Q: How does a small helical protein grip a surface of strands and loops that mixes aromatic rings with uncharged polar groups? It has to cover the rings without stranding hydrogen-bonding groups that lose their water. The target here is a DUF4879 domain-containing protein from Luteibacter, and the binder is a 77-residue minibinder.

Target sequence: MKKATLPFSLFALCAALSPGPTQADQYVRMLDASGAPDVSGLYAERSSASTLTSAHVVAVHSAQGGNEVIPPGAWSTQQDHGGANMTIITEEIGYGRFEQASLLSNPLREVRREPLCDYGAPAPCNGRGTIVGYRRHWNASGFEGGNFQFTVYPNSNGGGSVQSAFLTIR

Starting binder: MKAMSREQKRALIAAVLKKPADRERYLEFQKGEIRAAPPEKRAELYEEFMELAYEAMDAGDEELKQLLKKFKEEMRQ

Backbone model:
């Protein structure tokens, strides 16, 4: 994949350049598998922890559909989802504000937030590290799917642009 | 946050439509959103979206122009 001038469909790869936690590396690679990372991308477009550069849906969980990892570049789930404990998981890189998620235009409540640290690639922090973004868990229990949207806006001091993630959840 | 302001909507639409690879899927996504809305709100949502999308379109972007024309025709049905 060519180094981008954008778009960012090729994110994150070579993100595994340093020895980091094996699970985090595998998770990052799975996030890249469908679209090929622009991280090829990650590297040239990697910003300071304060600059907002990307947002993605990384997974959907539900009683009906189980756990589904969403590959980069996907705009829909492969499984039918619904039922209890439905959760949509997003990640954004950089610091933003006015983070919001909706499903069928209904605002969702953020029920869990995990900082992401840069261990060569963004991964959930588990000790020392510089926070570069957040993984957010959005409660969608009771829905049977629909159009999901996550948006986050740059801080006035941080730079970057509006980042969004869209997913049609079957 | 309750609802996106018009300025927030404009910024979002502009950011997404700058990405040629995402345009068709985004328009399909928006079609679904408008069609899923209560019938009495659909015209308002459609008109707002079209206004903001045309504001985001660069002069000379013929591909986006054709996509928006197609979207407009599909929504008239």
């Amino acid at each position: 994949m060519k180094k981008a001038t954008l778009p960012f469909s090729l994110f994150a790869l070579c993100a595994a350049l340093s020895p980091g936690p094996t699970q985090a590396d595998q998770y990052v690679r799975m996030l890249d598998a469908s679209g090929a990372p622009d991280v090829s991308g990650l590297y040239a477009e990697r910003s300071s922890a304060s600059t907002l550069t990307s947002a993605h849906v990384v997974a959907v969980h539900s009683a009906q559909g189980g756990n589904e990892v969403i590959p980069p570049g996907a705009w829909s789930t492969q499984q039918d989802h619904g039922g209890a404990n439905m959760t949509i998981i997003t990640e954004e890189i950089g610091y933003g504000r006015f983070e919001q998620a909706s499903l069928l235009s209904n605002p969702l409540r953020e029920v869990r937030r995990e900082p992401l640290c840069d261990y060569g690639a963004p991964a959930p922090c588990n000790g020392r590290g510089t926070i570069v973004g957040y993984r957010r868990h959005w409660n969608a229990s009771g829905f049977e799917g629909g159009n999901f949207q996550f948006t986050v806006y740059p801080n006035s001091n941080g730079g970057g642009s509006v980042q969004s993630a869209f997913l049609t959840i079957r | 946050m309750k609802a996106m302001s018009r300025e927030q909507k404009r910024a979002l639409i502009a950011a997404v439509l700058k990405k040629p690879a995402d345009r068709e899927r985004y328009l399909e996504f928006q079609k679904g959103e408008i069609r899923a809305a209560p019938p009495e709100k659909r015209a308002e949502l459609y008109e707002e979206f079209m206004e903001l999308a045309y504001e985001a379109m660069d002069a000379g972007d013929e591909e986006l122009k054709q996509l928006l024309k197609k979207f407009k025709e599909e929504m008239r049905q």

A: The starting design meets that surface with its N-terminal loop and first two helices. All the structures and outcomes here come from a structural model, so they are plausible but untested.

Q: The first trial is Q30D, in the binder's second helix, where glutamine grazes the target's Q149. Is it predicted to improve or worsen binding?

A: Worsen it, by a lot. The model no longer places the binder reliably. Aspartate may put a charge where it is poorly solvated, but so faint an original contact explains little.

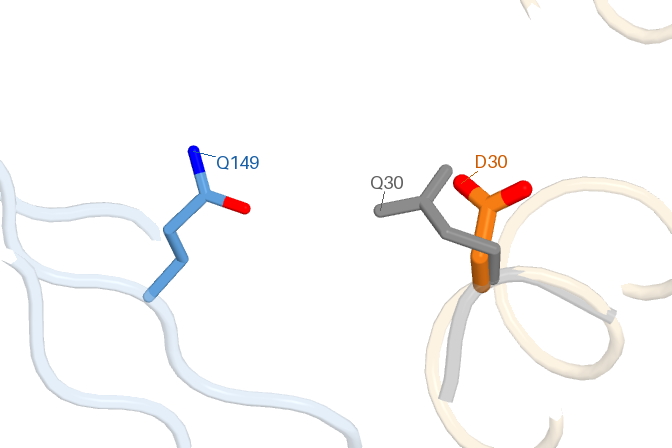
Q30D laid onto the earlier pose near the target's Q149, with the old side chain gray, the new one orange and target residues blue. Dashes in these pictures mark polar contacts in a single prediction; some don't hold up in repeat predictions, and the text doesn't count them.

Q: Next come M1L and M4Y, in the N-terminal loop. M1 rests on the target's Q100, while M4 brushes its Q100, Q149 and Y153. Is this variant a predicted upgrade or downgrade?

A: A steep downgrade, with no dependable bound arrangement. A branched leucine or a rigid ring may fit less readily than flexible methionine, but their effects cannot be separated.

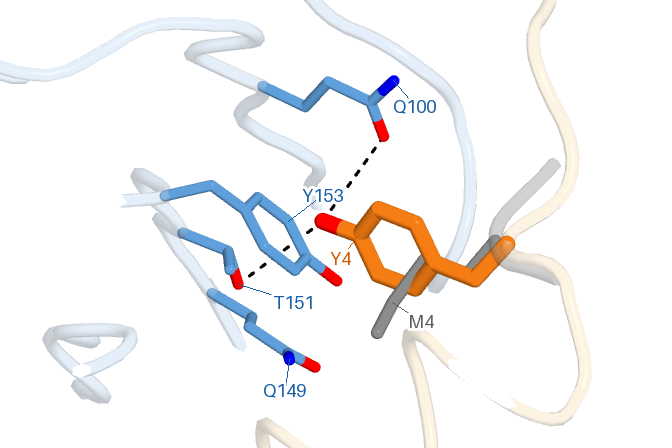
M4Y with the target's Q100, Q149, T151 and Y153.

Q: In the same loop, K2 only skims the target's P107. Does K2M sacrifice binding strength?

A: No, predicted strength improves, and this becomes the current lead. M2 lightly touches the target's Q100. That is hardly a new anchor, so shedding a positive charge beside an uncharged surface may be what helps.

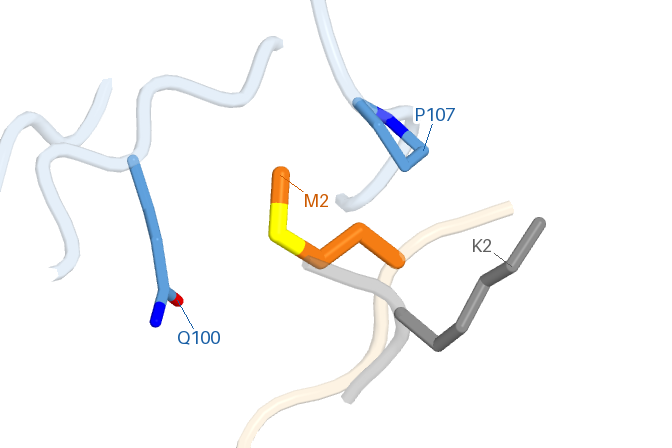
K2M with the target's Q100 and P107.

Q: R25, in the second helix, lies against the target's W75. Does the R25Q variant retain less affinity than the current lead?

A: No, it is predicted to hold more, and the replacement is kept. Q25 still lies against W75, while the binder's Q8 loses a hydrogen bond to the target's Q100. The contacts do not account for the gain, though arginine's length and charge seem unnecessary.

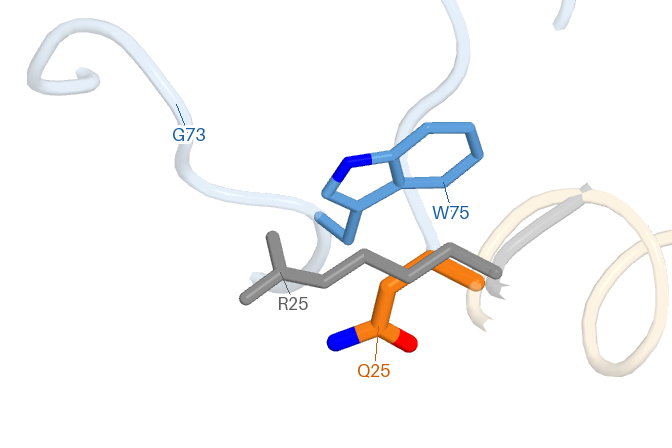
R25Q with the target's G73 and W75.

Q: M4Y now comes with K9A, in the first helix. M4 has glancing contacts with the target's Q100, Q149 and Y153, and K9 with its Y153. What would you expect the pair to do to binding?

A: Probably weaken it greatly. Y4 packs against the target's F11 and Y153 and hydrogen-bonds to its T151, while A9 makes no lasting contact. The binder shifts, bringing M2 against the target's Q100 but breaking the hydrogen bond from the binder's F29 backbone to the target's N147. The ring may gain its contacts at the second helix's expense, although M4Y is never tried alone.

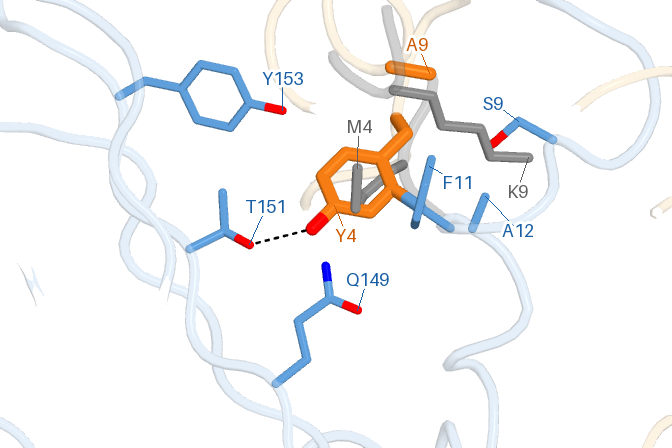
M4Y and K9A, with the old binder laid onto the new pose, beside the target's S9, F11, A12, Q149, T151 and Y153.

Q: Consider V16I with F29A. V16, in the first helix, packs against the target's F166. F29, in the second, contacts its N147, F148 and F166 and makes that backbone bond. Does the pair compromise binding?

A: Yes, severely in the prediction, and no credible pose emerges. Removing the phenyl ring presumably leaves a hole in the interface, though isoleucine's extra bulk could contribute.

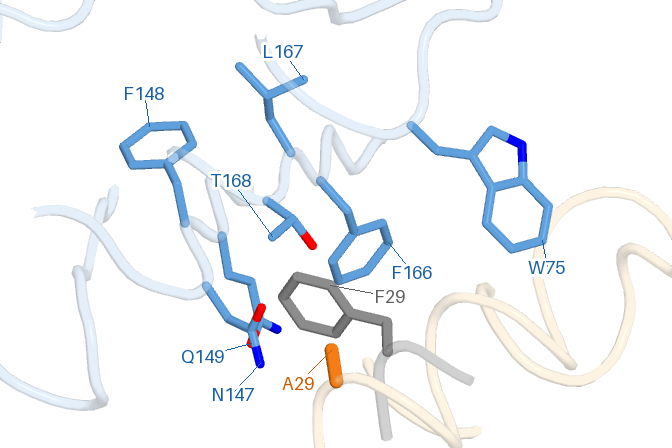
F29A with the target's W75, N147, F148, Q149, F166, L167 and T168.

Q: What about V16P alone, replacing the valine that rests on the target's F166? Does modelled binding improve or worsen?

A: It worsens sharply, leaving the binder's position uncertain. Proline lacks the backbone NH that a helix uses for hydrogen bonding, so it probably distorts the first helix.

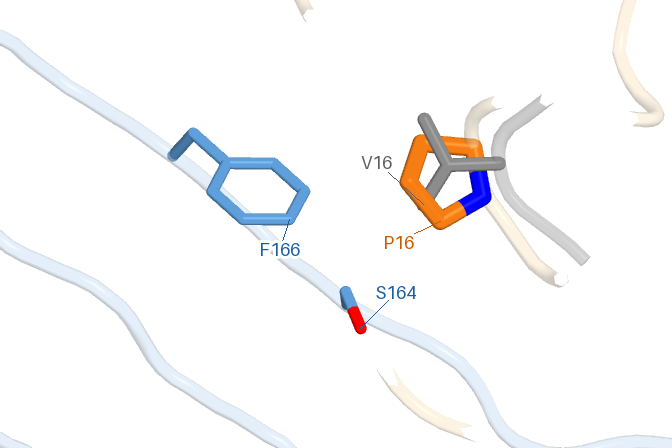
V16P with the target's S164 and F166.

Q: Y26, in the second helix, sits against the target's W75 and F166. For binding, is Y26M an upgrade or a downgrade?

A: A large predicted downgrade, and the model cannot settle on a complex. Methionine is hydrophobic, but probably cannot reproduce the flat surface that tyrosine offers to both rings.

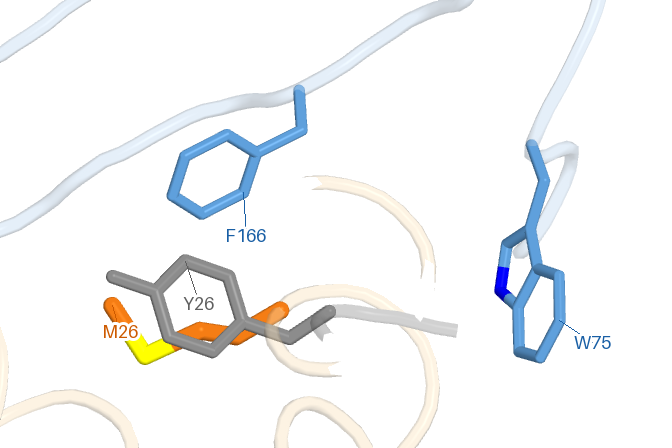
Y26M with the target's W75 and F166.

Q: Y26W gives that same tyrosine, beside the target's W75 and F166, a larger ring system. Does it sacrifice binding strength?

A: Yes, much of the predicted strength is lost. W26 keeps F166 but loses W75, the binder moves, and its F29 backbone no longer bonds to the target's N147. Together with the methionine result, this suggests that tyrosine's particular shape, and perhaps its hydroxyl, matters.

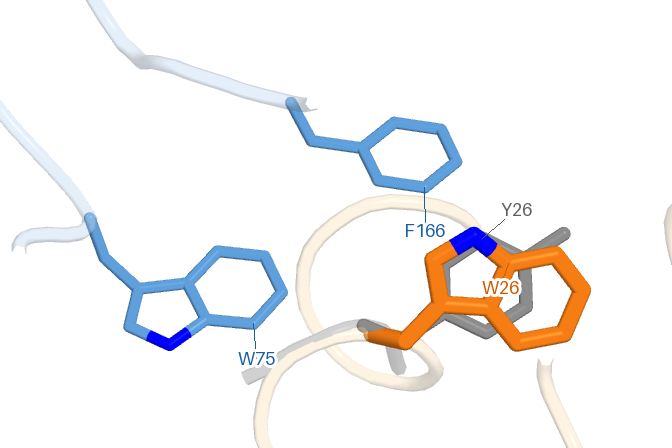
Y26W with the target's W75 and F166.

Q: Return to Q30 and its light touch on the target's Q149. Does Q30M retain less affinity than the current lead?

A: Yes, far less by the model's estimate. M30 has no persistent contact with the target. Since a charged and a nonpolar replacement both do badly, a neutral amide may suit this spot, but the contacts leave the size of the loss unexplained.

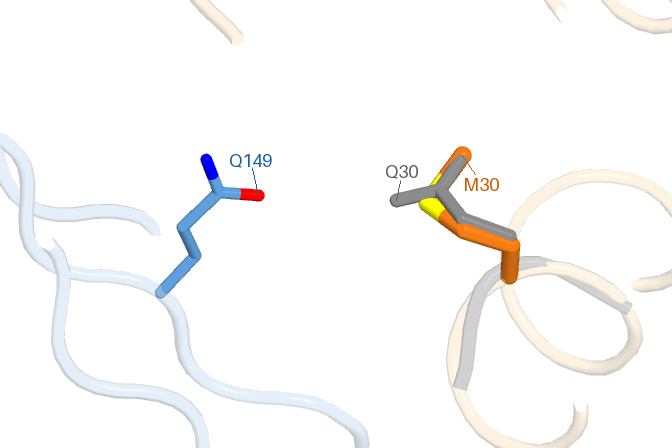
Q30M with the target's Q149.

Q: E33, further along the second helix, hydrogen-bonds to the target's S105 and N147 and packs against the latter. What would you expect from E33R?

A: Probably much weaker binding, as no trustworthy pose is found. Glutamate accepts hydrogen bonds, whereas arginine is longer, oppositely charged and a donor, so it is unlikely to serve the same partners.

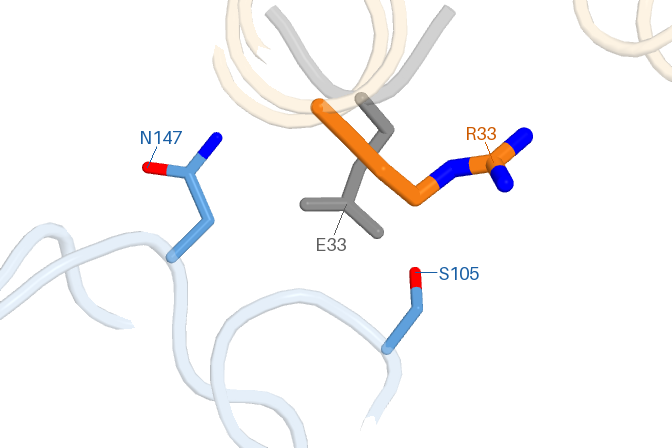
E33R with the target's S105 and N147.

Q: F29 nestles against the target's N147, F148 and F166, with its backbone bonded to N147. Does F29W compromise binding?

A: Yes, the computed loss is large. Yet W29 keeps all those contacts and also reaches the target's W75 and Q149. The contacts do not explain this. The bigger ring may fit with strain, and touching more residues need not mean fitting better.

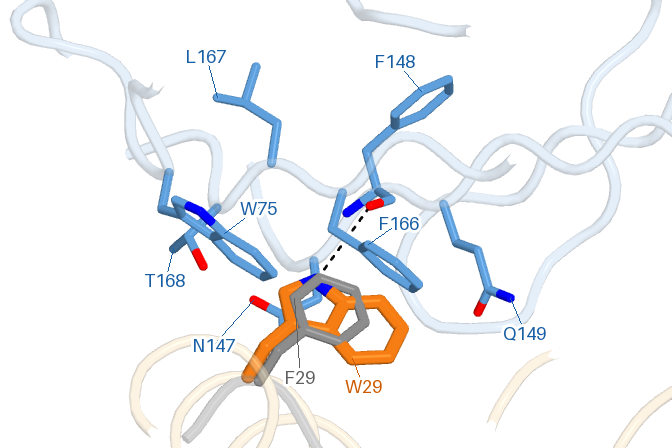
F29W with the target's W75, N147, F148, Q149, F166, L167 and T168.

Q: A11Q and A15K come together in the first helix. A11 just reaches the target's Y153 and V162, and A15 its V162. Do they improve or worsen binding?

A: They are predicted to improve it, and both enter the current lead. K15 hydrogen-bonds to the target's Q163, and Q11 brushes its S161. The binder also repositions: M1 packs against the target's Q100, while M2 meets its F98 and forms a backbone bond with Q100. In exchange, the binder loses Q8's backbone bond to Y153, L12's packing on T151 and E33's bond to S105. Longer polar side chains may reach partners that alanine cannot, but neither replacement can take sole credit.

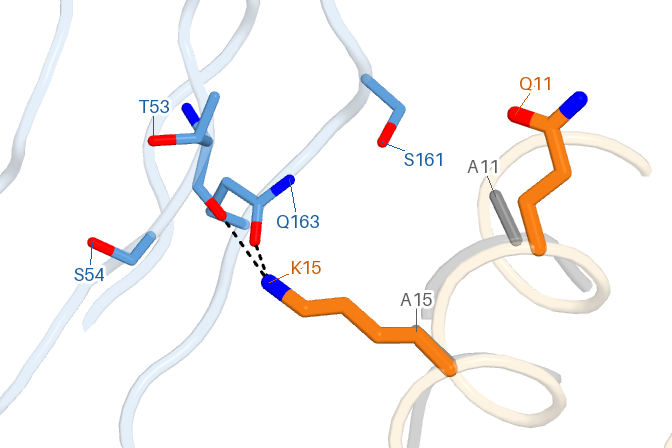
A15K and A11Q, with the old binder laid onto the new pose, beside the target's T53, S54, S161 and Q163.

Q: Now M1R with K15N. M1 lies on the target's Q100 and P107, and K15 bonds to its Q163. Upgrade or downgrade?

A: A predicted downgrade. R1 keeps that packing and adds a hydrogen bond to the backbone of the target's L108. N15 loses the Q163 bond and only grazes the target's S161, V162 and Q163. Asparagine is plausibly too short, though arginine may also carry a cost.

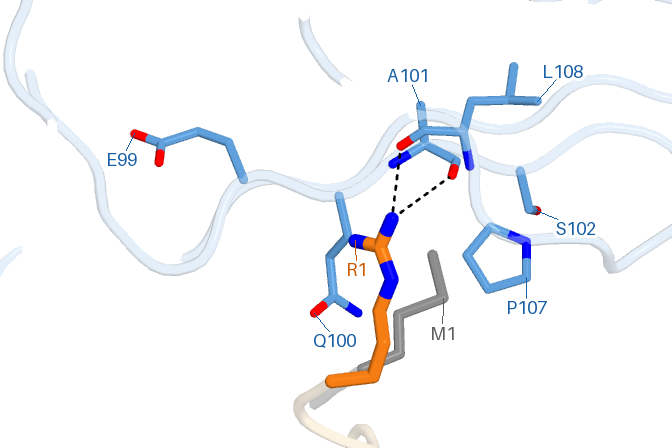
M1R with the target's E99, Q100, A101, S102, P107 and L108.

Q: Q25 leans on the target's W75. Does Q25G sacrifice binding strength?

A: No, modelled strength rises, and the current lead takes the glycine. G25 scarcely touches W75. Both successive shortenings here help, so a long side chain may crowd that tryptophan. This is only an inference, and glycine usually costs a helix some stability.

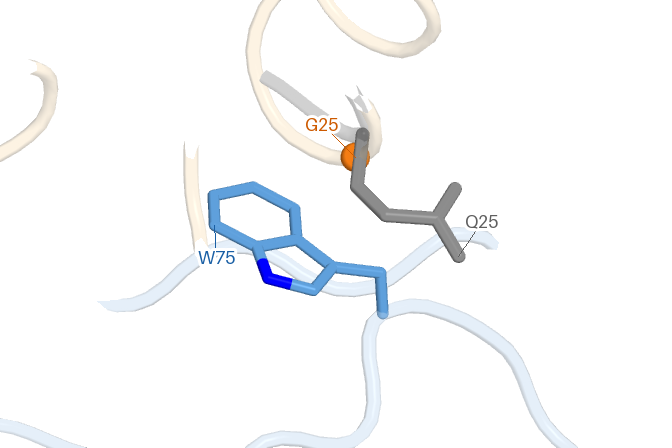
Q25G with the target's W75.

Q: F29 now contacts the target's W75, N147, F148, F166 and L167, and keeps its backbone bond to N147. Does F29Q retain less affinity than the current lead?

A: Yes, far less is predicted, and the model loses any clear placement of the binder. A polar amide is probably a poor substitute in this largely hydrophobic patch. Alongside the tryptophan result, this points to a need for both phenylalanine's size and its nonpolar character.

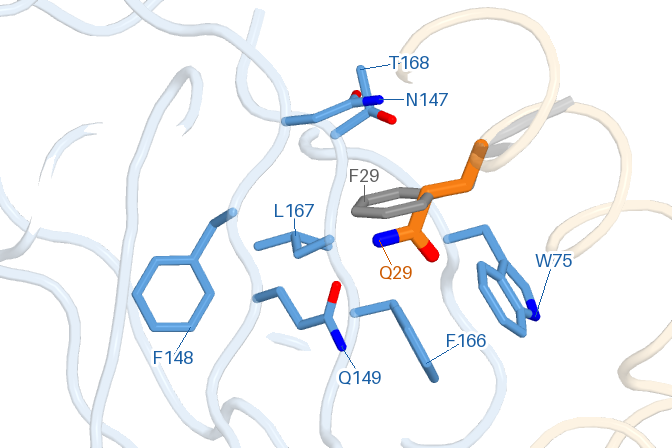
F29Q laid onto the earlier pose, with the target's W75, N147, F148, Q149, F166, L167 and T168.

Q: M2 now packs against the target's F98 and Y153, with backbone hydrogen bonds to its Q100 and Y153. What would you expect M2V to do to binding, if anything?

A: Probably little or nothing, so methionine stays. V2 keeps the same packing partners and bonds, which suggests that methionine's length is dispensable.

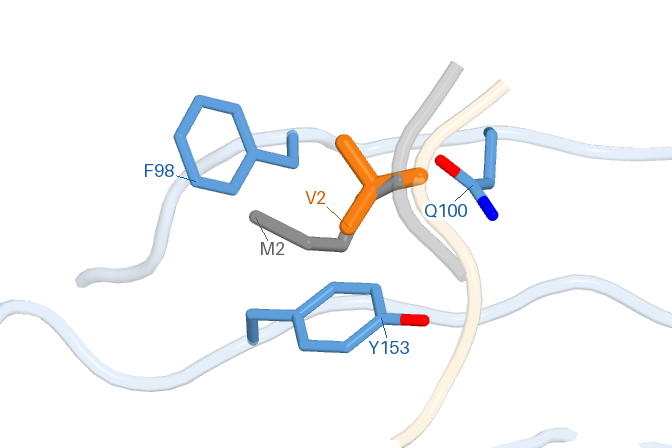
M2V with the target's F98, Q100 and Y153.

Q: M2E puts a negative charge at that position, amid the target's F98, Q100 and Y153. Does it compromise binding?

A: No, it roughly matches the current lead in the prediction, and methionine again stays. E2 preserves the packing and backbone bonds. The main chain likely does much of the work in this pose, while glutamate's methylene groups may supply enough packing.

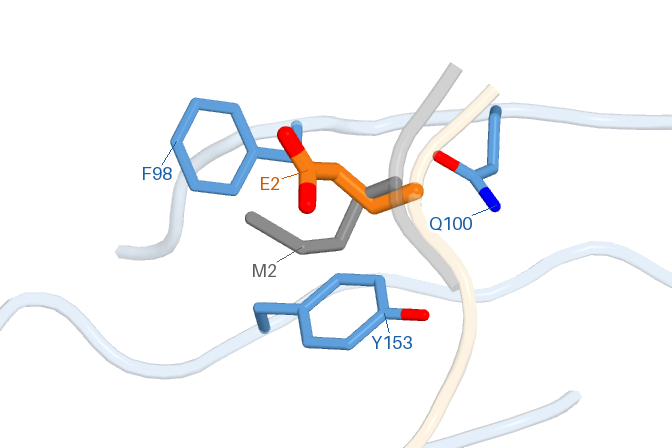
M2E with the target's F98, Q100 and Y153.

Q: Which design is best overall?

A: The one carrying K2M, A11Q, A15K and R25G, the last reached by way of glutamine. It is predicted to bind far better than the start, and its interface is modelled with confidence.

Final binder: MMAMSREQKRQLIAKVLKKPADREGYLEFQKGEIRAAPPEKRAELYEEFMELAYEAMDAGDEELKQLLKKFKEEMRQ

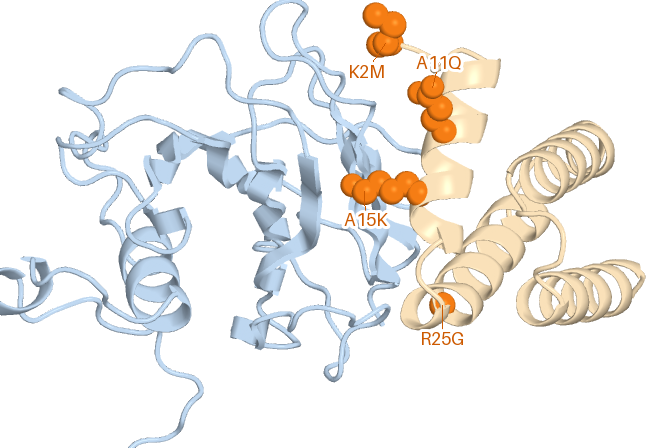
The whole final complex, with the target pale blue, the binder pale orange and side chains that differ from the start as orange spheres.

Q: So what does this target want from a binder?

A: The predictions favor a closely fitted aromatic core on the second helix: Y26 against the target's W75 and F166, and F29 against its W75, N147, F148, F166 and L167. Around that core they favor an acceptor such as E33 for the target's N147, glutamine at binder position 30, and a minimal side chain at 25. The binder's V16 and D22 also contact the target's W75 in the final model.

On the first helix, they favor the long polar pair Q11 and K15, with the lysine reaching the target's Q163 and T53 backbone. The N-terminal loop supplies backbone bonds to the target's Q100 and Y153. Its position 2 accepts methionine, valine or glutamate, while lysine does less well than methionine in the earlier pose.

They disfavor resizing either core ring, making position 29 polar, reversing the charge at 33 and putting proline at 16. Tyrosine at 4 is suspect, though only seen alongside other replacements. Added contacts deserve caution when they come with a displaced or crowded core.